Q: A tyrosine sits amid the strands of this binding site on Immunity protein 10, from Oscillatoriales. How does the minibinder meet it?

The target is: MMVFELCAKRVAIQEELFYIGFSSGEDNEYYFVMQRHEFHKEDALPNVESVYWEIDDECWGEYGGIKEVTLSRDQLIVRFDPSRPNAHKDCDEARIVFSVNNSEFQKLQNTLQKKIMLGYEDKLNLIVEDN

The starting binder is: SRPPLLPGRAVLLLFSRPPEERKEILREFMRGASEALARAKDKERALAEFRARARHVIRAYGRANGESEAAERFADRYVKAPPEERARLLEEFL

Structure prediction before any mutation:
């Protein structure tokens, strides 16, 4: 079982871009990104319907293969399908620890739930202690 | 076939680095994207991927600077432009 662990010093939450990103620091050497392709008719891209994720390198990006996503107040856990046909990143789970204020957390939760995971709500677990 | 990669790192840089670095981040992305397009064996697929990635990063740049409408118009113009004009168009936008 391969686990990607990240203590995120930077968090990017862009609801209108269907995007969340977490990085280790200013140079973003270690990072985790989740996003959804914004459908643009002129781009005519095949097979971009599912959730896109990326770990540490653009060439390791992948669509789909997510079994479950769990969001708590200070942690994101993404569990990947063990039978996925993915050969790029040998990773079973991503664990991201982050620190954001209440307003940013609400934005993160909304972006993940209403934008990125739209149509995949049955895979999203939200653990909220204090709203 | 494998779907195109999205520009997740470039967007992360645009929103995590100081504002004065945003222009160079966009320049570096477009240089790399143009080189990837030039090297690609499947030109039709590579062009579609280039256009989608470039449009996405330009939109992110616009949102970071509070200029989303201008960036959207520029994105359409940029991705449809001939290769020899893209560098000039980018500098005019910046």
């Amino acid at each position: 079982m391969m686990v990607f662990e990240l203590c995120a010093k930077r968090v990017a939450i862009q609801e209108e871009l269907f995007y969340i990103g977490f990085s280790s620091g200013e140079d973003n050497e270690y990072y985790f990104v989740m996003q959804r392709h914004e459908f643009h008719k002129e781009d005519a891209l095949p097979n971009v319907e599912s959730v896109y994720w990326e770990i540490d390198d653009e060439c390791w990006g992948e669509y789909g293969g997510i079994k479950e996503v769990t969001l708590s107040r200070d942690q994101l856990i993404v569990r990947f399908d063990p039978s996925r046909p993915n050969a790029h990143k040998d990773c079973d789970e991503a664990r991201i620890v982050f620190s954001v204020n209440n307003s940013e957390f609400q934005k993160l939760q909304n972006t993940l739930q209403k934008k990125i995971m739209l149509g995949y709500e049955d895979k999203l677990n939200l653990i909220v202690e204090d709203n | 076939s494998r779907p195109p990669l999205l520009p997740g790192r470039a967007v992360l840089l645009l929103f995590s680095r100081p504002p004065e670095e945003r222009k160079e981040i966009l320049r570096e992305f477009m240089r790399g994207a143009s080189e990837a397009l030039a090297r690609a064996k499947d030109k039709e697929r590579a062009l579609a991927e280039f256009r989608a990635r470039a449009r996405h990063v330009i939109r992110a740049y616009g949102r970071a600077n509070g200029e989303s409408e201008a960036a959207e118009r520029f994105a359409d113009r940029y991705v449809k432009a001939p290769p020899e004009e893209r560098a000039r168009l980018l500098e005019e936008f910046l």

A: That is the target's Tyr19, which hydrogen-bonds to the backbone of the binder's first helix at Gly8 and Leu12. Every structure and outcome here is predicted, not measured. Each round edits the best design so far, called the template.

Q: Could L6M with R53H weaken the interaction with the target?

A: Unlikely; the pair is predicted to strengthen it and enters the template. In the binder's opening loop, Met6 keeps leucine's contacts, including the target's Tyr52 and Tyr63, and adds its Arg36. In helix 3, His53 gives up a salt bridge to target Glu58. Flexible methionine may fit better, but neither edit can be credited alone.

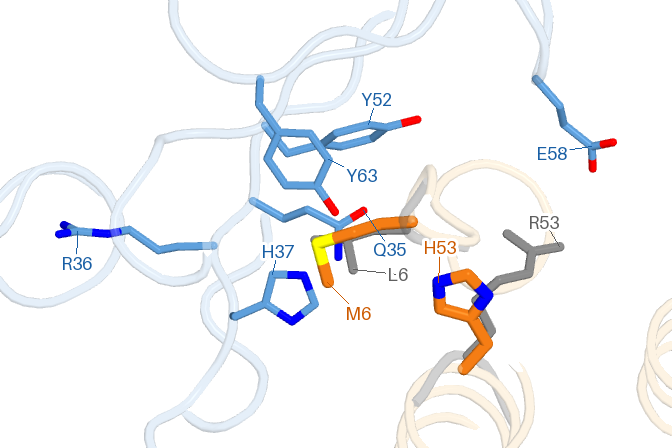
L6M and R53H near target Arg36, Tyr52, Glu58 and Tyr63, with old side chains gray, new ones orange and target residues blue. These views use one predicted model apiece and draw its polar contacts as dashes; some don't hold up in repeat predictions, and the text doesn't count them.

Q: Does R9D weaken binding?

A: Yes, the predicted loss is large, so the template stands. Arg9, in helix 1, lies against the target's Tyr31 and Glu58 and hydrogen-bonds to its Asn28 backbone. With aspartate, the binder cannot be placed reliably. Nearby target acids plausibly repel the new negative charge.

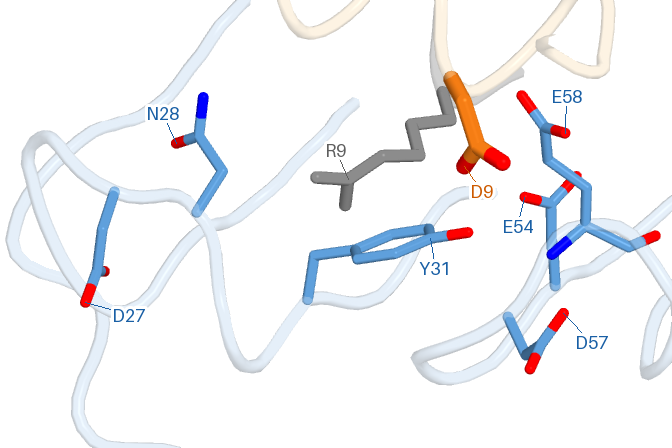
R9D laid onto the earlier pose, near target Asn28, Tyr31, Asp57 and Glu58.

Q: Would a variant with L12N and R59H be preferred over the template?

A: No, the template is predicted to bind better and stays. In helix 1, Leu12 touches the target's Tyr19, Gly21, Ser23 and Tyr31; polar Asn12 keeps only Tyr31. In helix 3, His59 still meets target Leu17 but loses the salt bridge to Glu38. Either loss could be responsible.

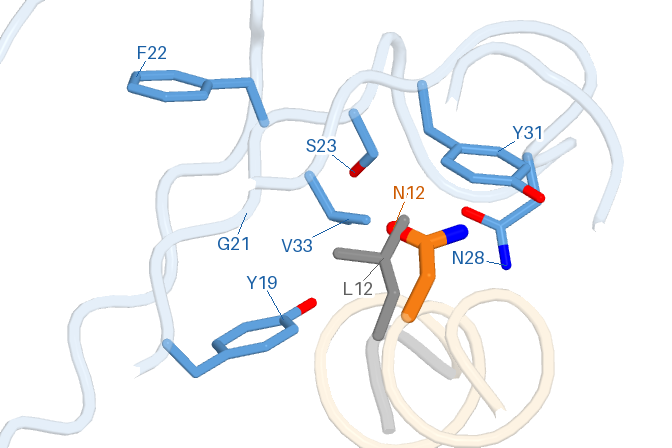
L12N among target Tyr19, Gly21, Ser23 and Tyr31.

Q: Hypothetically, would E72R make binding worse or better?

A: Better, by prediction, and it is carried forward. Neither residue at this helix 4 position holds a lasting target contact in this round, so direct contacts don't explain the gain. The binder shifts, bringing its Met6 against target Trp60 and its Gly8 backbone to target Glu54. Swapping negative charge for positive may suit this acidic target.

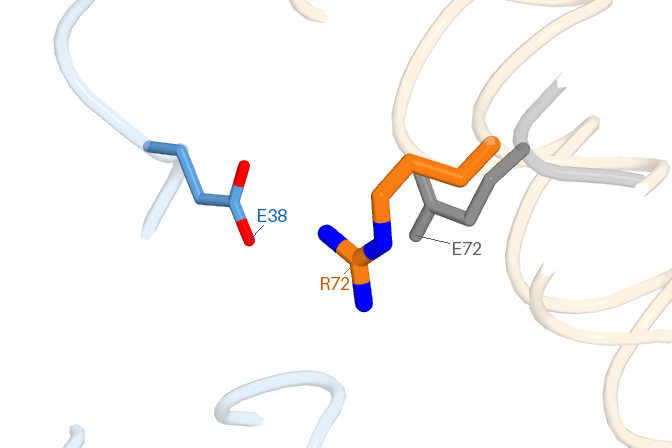
E72R with target Glu38.

Q: Could H56L weaken the interaction?

A: Unlikely; it is expected to strengthen it, and it joins the template. His56, in helix 3, hydrogen-bonds to the target's Leu17 backbone and touches its Tyr19, Gln35 and His37. Leucine rests against Leu17 and Gln35, while the binder's Arg59 and Arg63 gain polar contacts with target Glu16. A nonpolar side chain may seat this helix better.

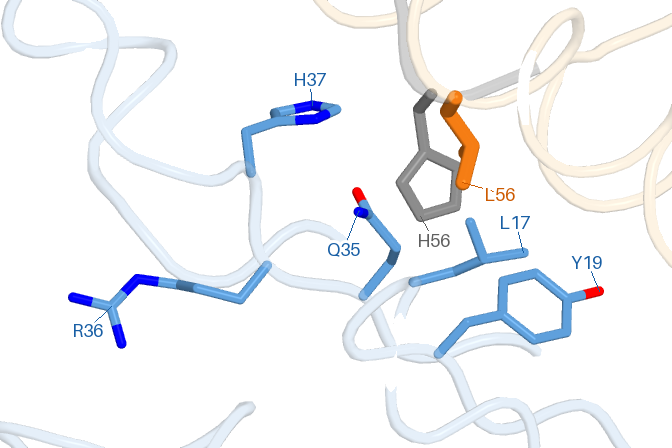
H56L beside target Leu17, Tyr19, Gln35 and His37.

Q: Does R51K weaken binding?

A: No, predicted binding looks unaffected, and the template keeps Arg51. This helix 3 arginine leans on target Asp43, and lysine forms a salt bridge with it, preserving both charge and partner.

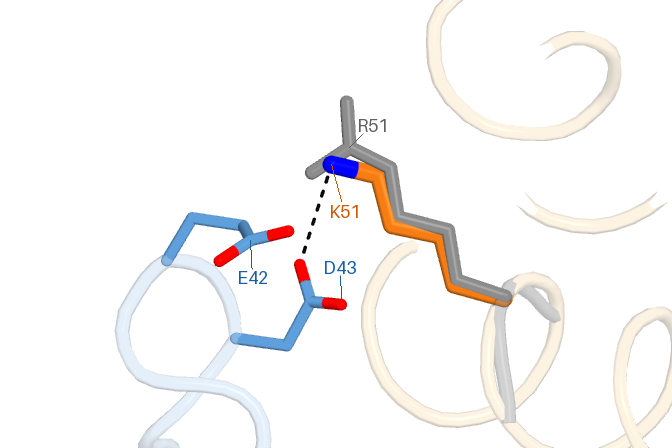
R51K near target Glu42 and Asp43.

Q: Would the R63N variant be preferred over the template?

A: No; neither is predicted to bind better, so Arg63 stays. Asparagine keeps the hydrogen bond from helix 3 to target Gln14 but loses the target's Glu16 and Leu17, salt bridge included. Those contacts appear dispensable.

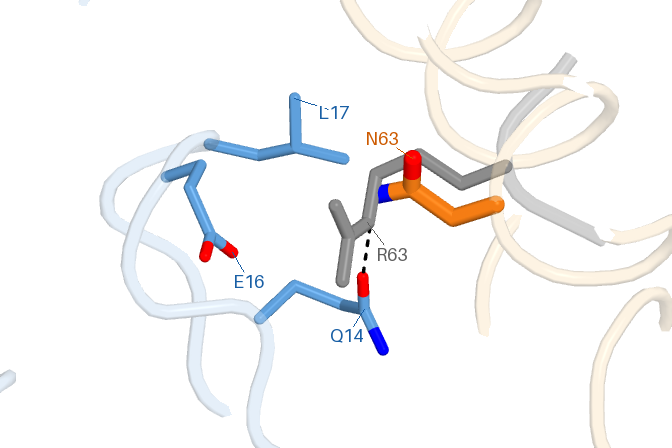
R63N with target Gln14, Glu16 and Leu17.

Q: Would E49R make this binder worse or better?

A: Neither, as modelled, and it is not kept. Glu49, in helix 3, hydrogen-bonds to target Asn47; arginine pairs with target Glu62 instead, and both touch target Tyr63. One polar contact seems to replace another.

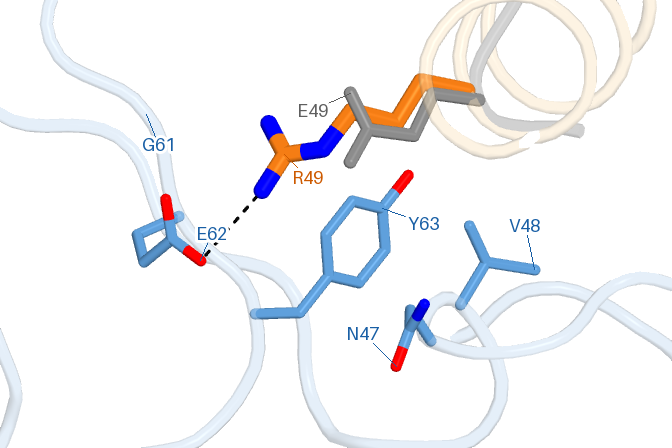
E49R near target Asn47, Glu62 and Tyr63.

Q: Could F15I weaken the interaction?

A: Unlikely; it is expected to stay similar, and Phe15 remains. Both side chains reach from helix 1 to target Gln14, which suggests the aromatic ring is not essential.

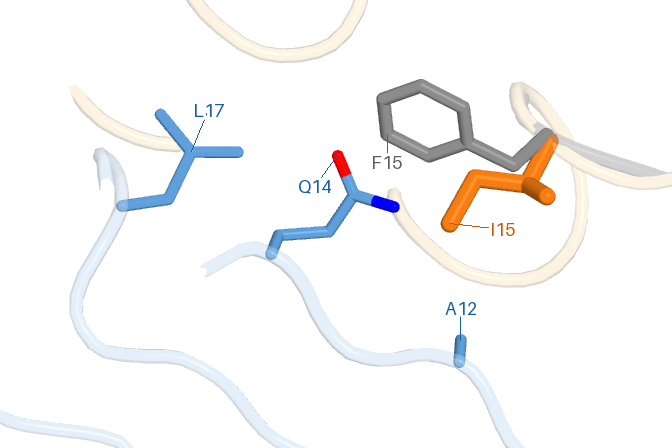
F15I beside target Ala12, Gln14 and Leu17.

Q: Does R51M weaken binding?

A: No, computed binding is about level, and the template is unchanged. Uncharged methionine loses touch with target Asp43, and binder Arg55 leaves target His40. Together with the lysine result, this suggests position 51 contributes little.

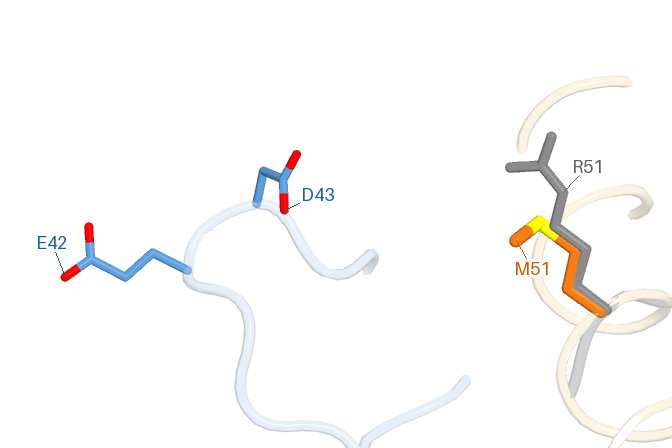
R51M near target Glu42 and Asp43.

Q: Would the D76H variant be preferred for engaging the target?

A: No; the prediction favors neither, so Asp76 stays. This helix 4 aspartate has no persistent target partner, and histidine only grazes target Glu42, probably too lightly to matter.

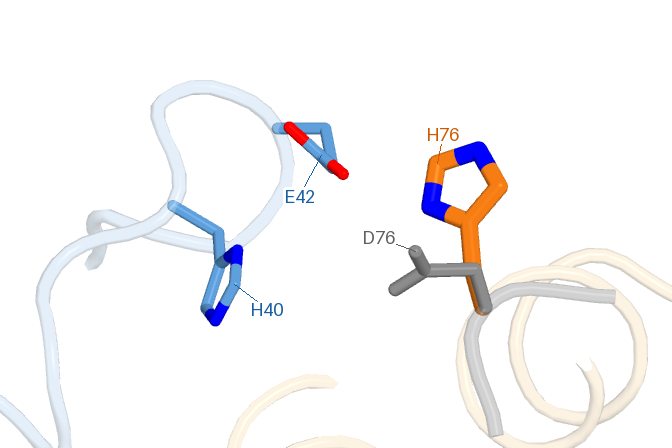
D76H with target His40 and Glu42.

Q: Hypothetically, would G8I with R55Y make binding worse or better?

A: Far worse, by prediction, and both are dropped. Gly8's backbone hydrogen bonds to target Tyr19 and Glu54 give way to isoleucine packing, and binder Leu12 loses target Gly21 and Val33. In helix 3, Tyr55 forfeits arginine's salt bridges to target Glu42 and Asp43, merely brushing Glu38. Crowding, lost charge or both could explain it.

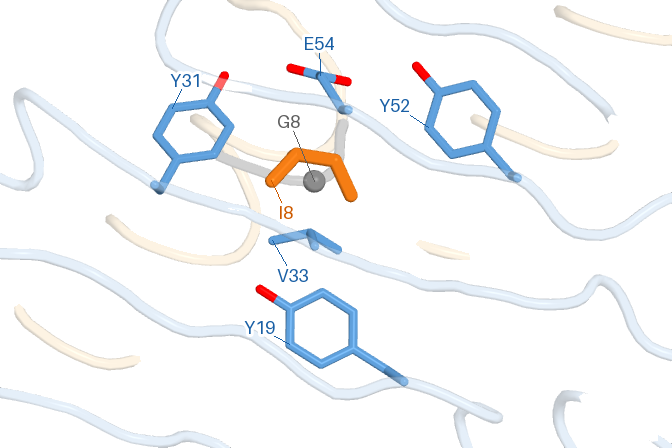
G8I among target Tyr19, Tyr31, Val33, Tyr52 and Glu54.

Q: Could E44D with E49D weaken the interaction?

A: Unlikely; predicted binding stays similar, and the template keeps its glutamates. The shorter helix 3 side chains scarcely reach their target partners, Leu45 for position 44 and Asn47 and Tyr63 for position 49. These contacts seem to carry little weight.

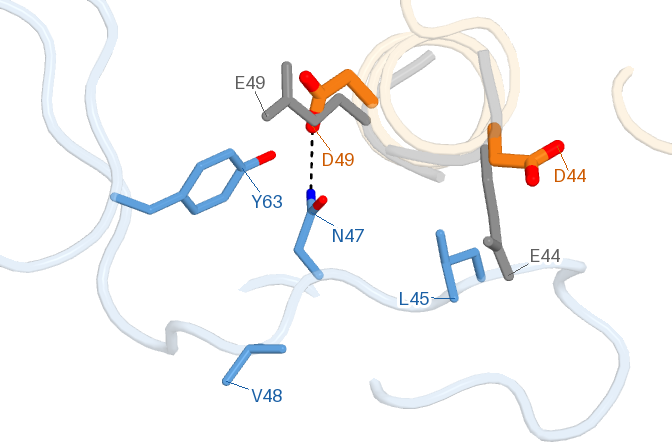
E44D and E49D near target Leu45, Asn47 and Tyr63.

Q: Does G8L with R9L weaken binding?

A: Yes, severely in the prediction, so neither is kept. Leu8 retains the backbone hydrogen bonds and touches much more of the target's strands, yet binder Leu12 again loses target Gly21 and Val33. Leu9 lacks the salt bridge that Arg9 now makes with target Asp57. Bulk at position 8 may displace the helix, though the edits' effects cannot be separated.

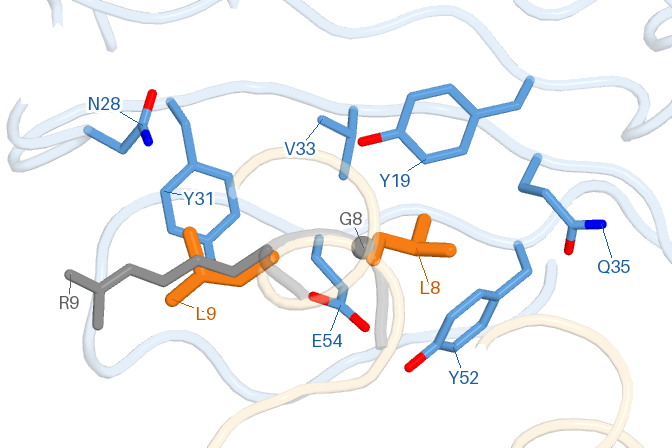
G8L and R9L against target Tyr19, Tyr31, Val33, Tyr52 and Glu54.

Q: Would the E44F variant be preferred over the template?

A: No; their modelled binding is alike, and Glu44 stays. Phenylalanine lies against target Leu45 just as glutamate does, so extra hydrophobic surface apparently adds little here.

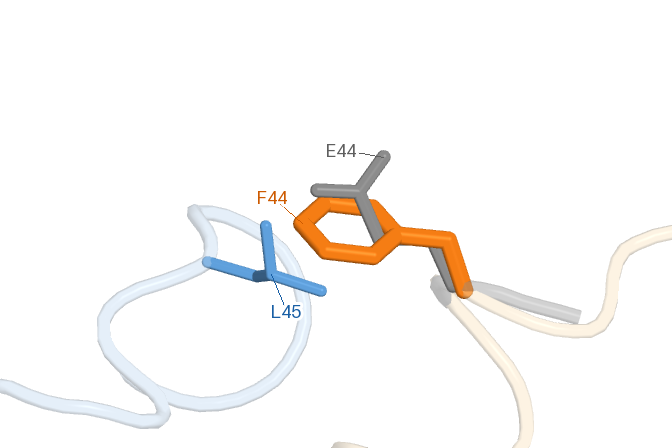
E44F beside target Leu45.

Q: Would R59K make this binder worse or better?

A: Neither, as computed, and Arg59 remains. Lysine keeps the salt bridge to target Glu38 while losing the target's Leu17 and Glu16 backbone. Positive charge may be enough at this position.

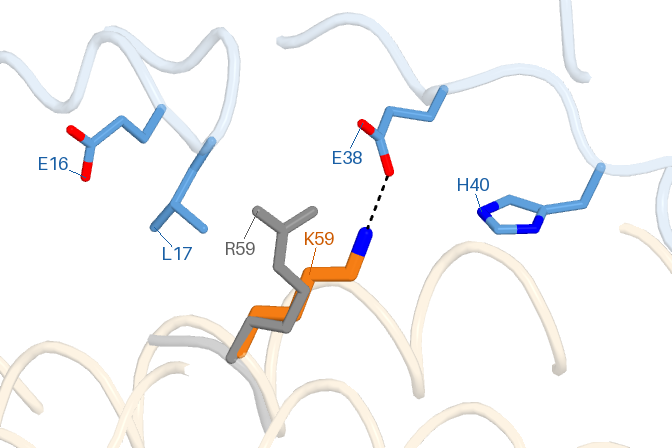
R59K near target Glu16, Leu17 and Glu38.

Q: Could R9V weaken the interaction?

A: Yes, it is predicted to, and the template stands. Valine preserves the contact with target Tyr31 and the backbone hydrogen bond to target Glu54, but cannot pair with target Asp57. Since the aspartate and leucine variants also remove the positive charge and fare poorly, that charge probably matters.

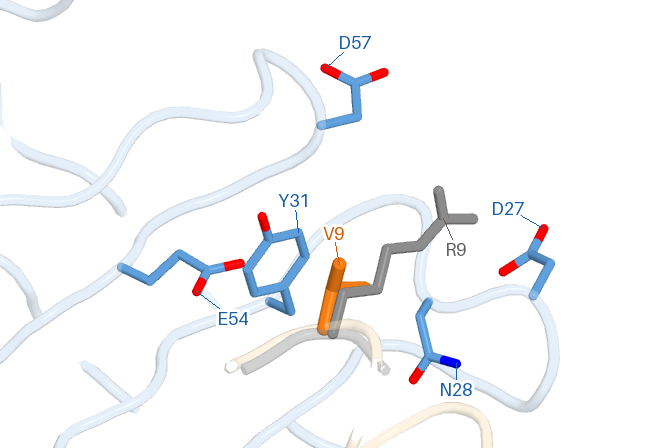
R9V near target Tyr31, Glu54 and Asp57.

Q: Which design comes out best overall?

A: The one carrying L6M, R53H, E72R and H56L. It is predicted to bind far better than the start, with a confidently modelled interface in which its Arg72 does form a salt bridge with target Glu38, and its His53 hydrogen-bonds to target Tyr63.

Its sequence is: SRPPLMPGRAVLLLFSRPPEERKEILREFMRGASEALARAKDKERALAEFRAHARLVIRAYGRANGESEAARRFADRYVKAPPEERARLLEEFL

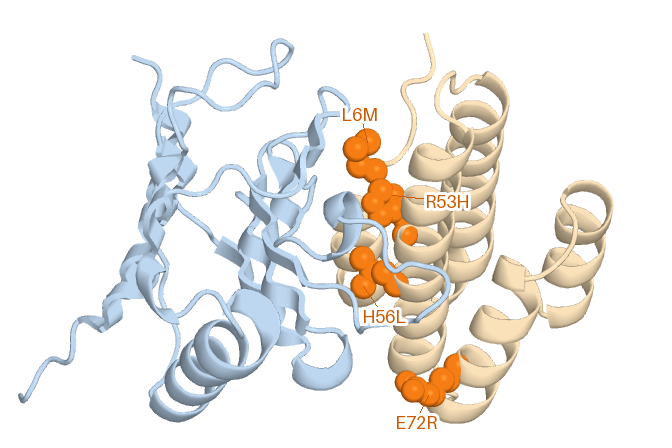
The whole final complex, with the target pale blue, the binder pale orange and side chains that differ from the start as orange spheres.

Q: So what does this target want from a binder?

A: The predictions favor a first helix lying close against the target's strands, with tiny Gly8 by target Tyr19 and Glu54, positive Arg9 near target Asp57, and hydrophobic Leu12 over target Gly21, Tyr31 and Val33. Arg9 has the firmest support, since positions 8 and 12 change only in paired edits.

They also favor nonpolar Leu56 beside target Leu17, positive side chains at 59 and 72 facing target Glu38, and Met6 with His53 as a pair. Arg55 may be worth keeping near target Glu42 and Asp43. Binder positions 15, 44, 49, 51, 63 and 76 tolerate the replacements tried. The predictions argue against an acidic or uncharged residue at 9 and, less certainly, against bulk at 8 or a polar side chain at 12.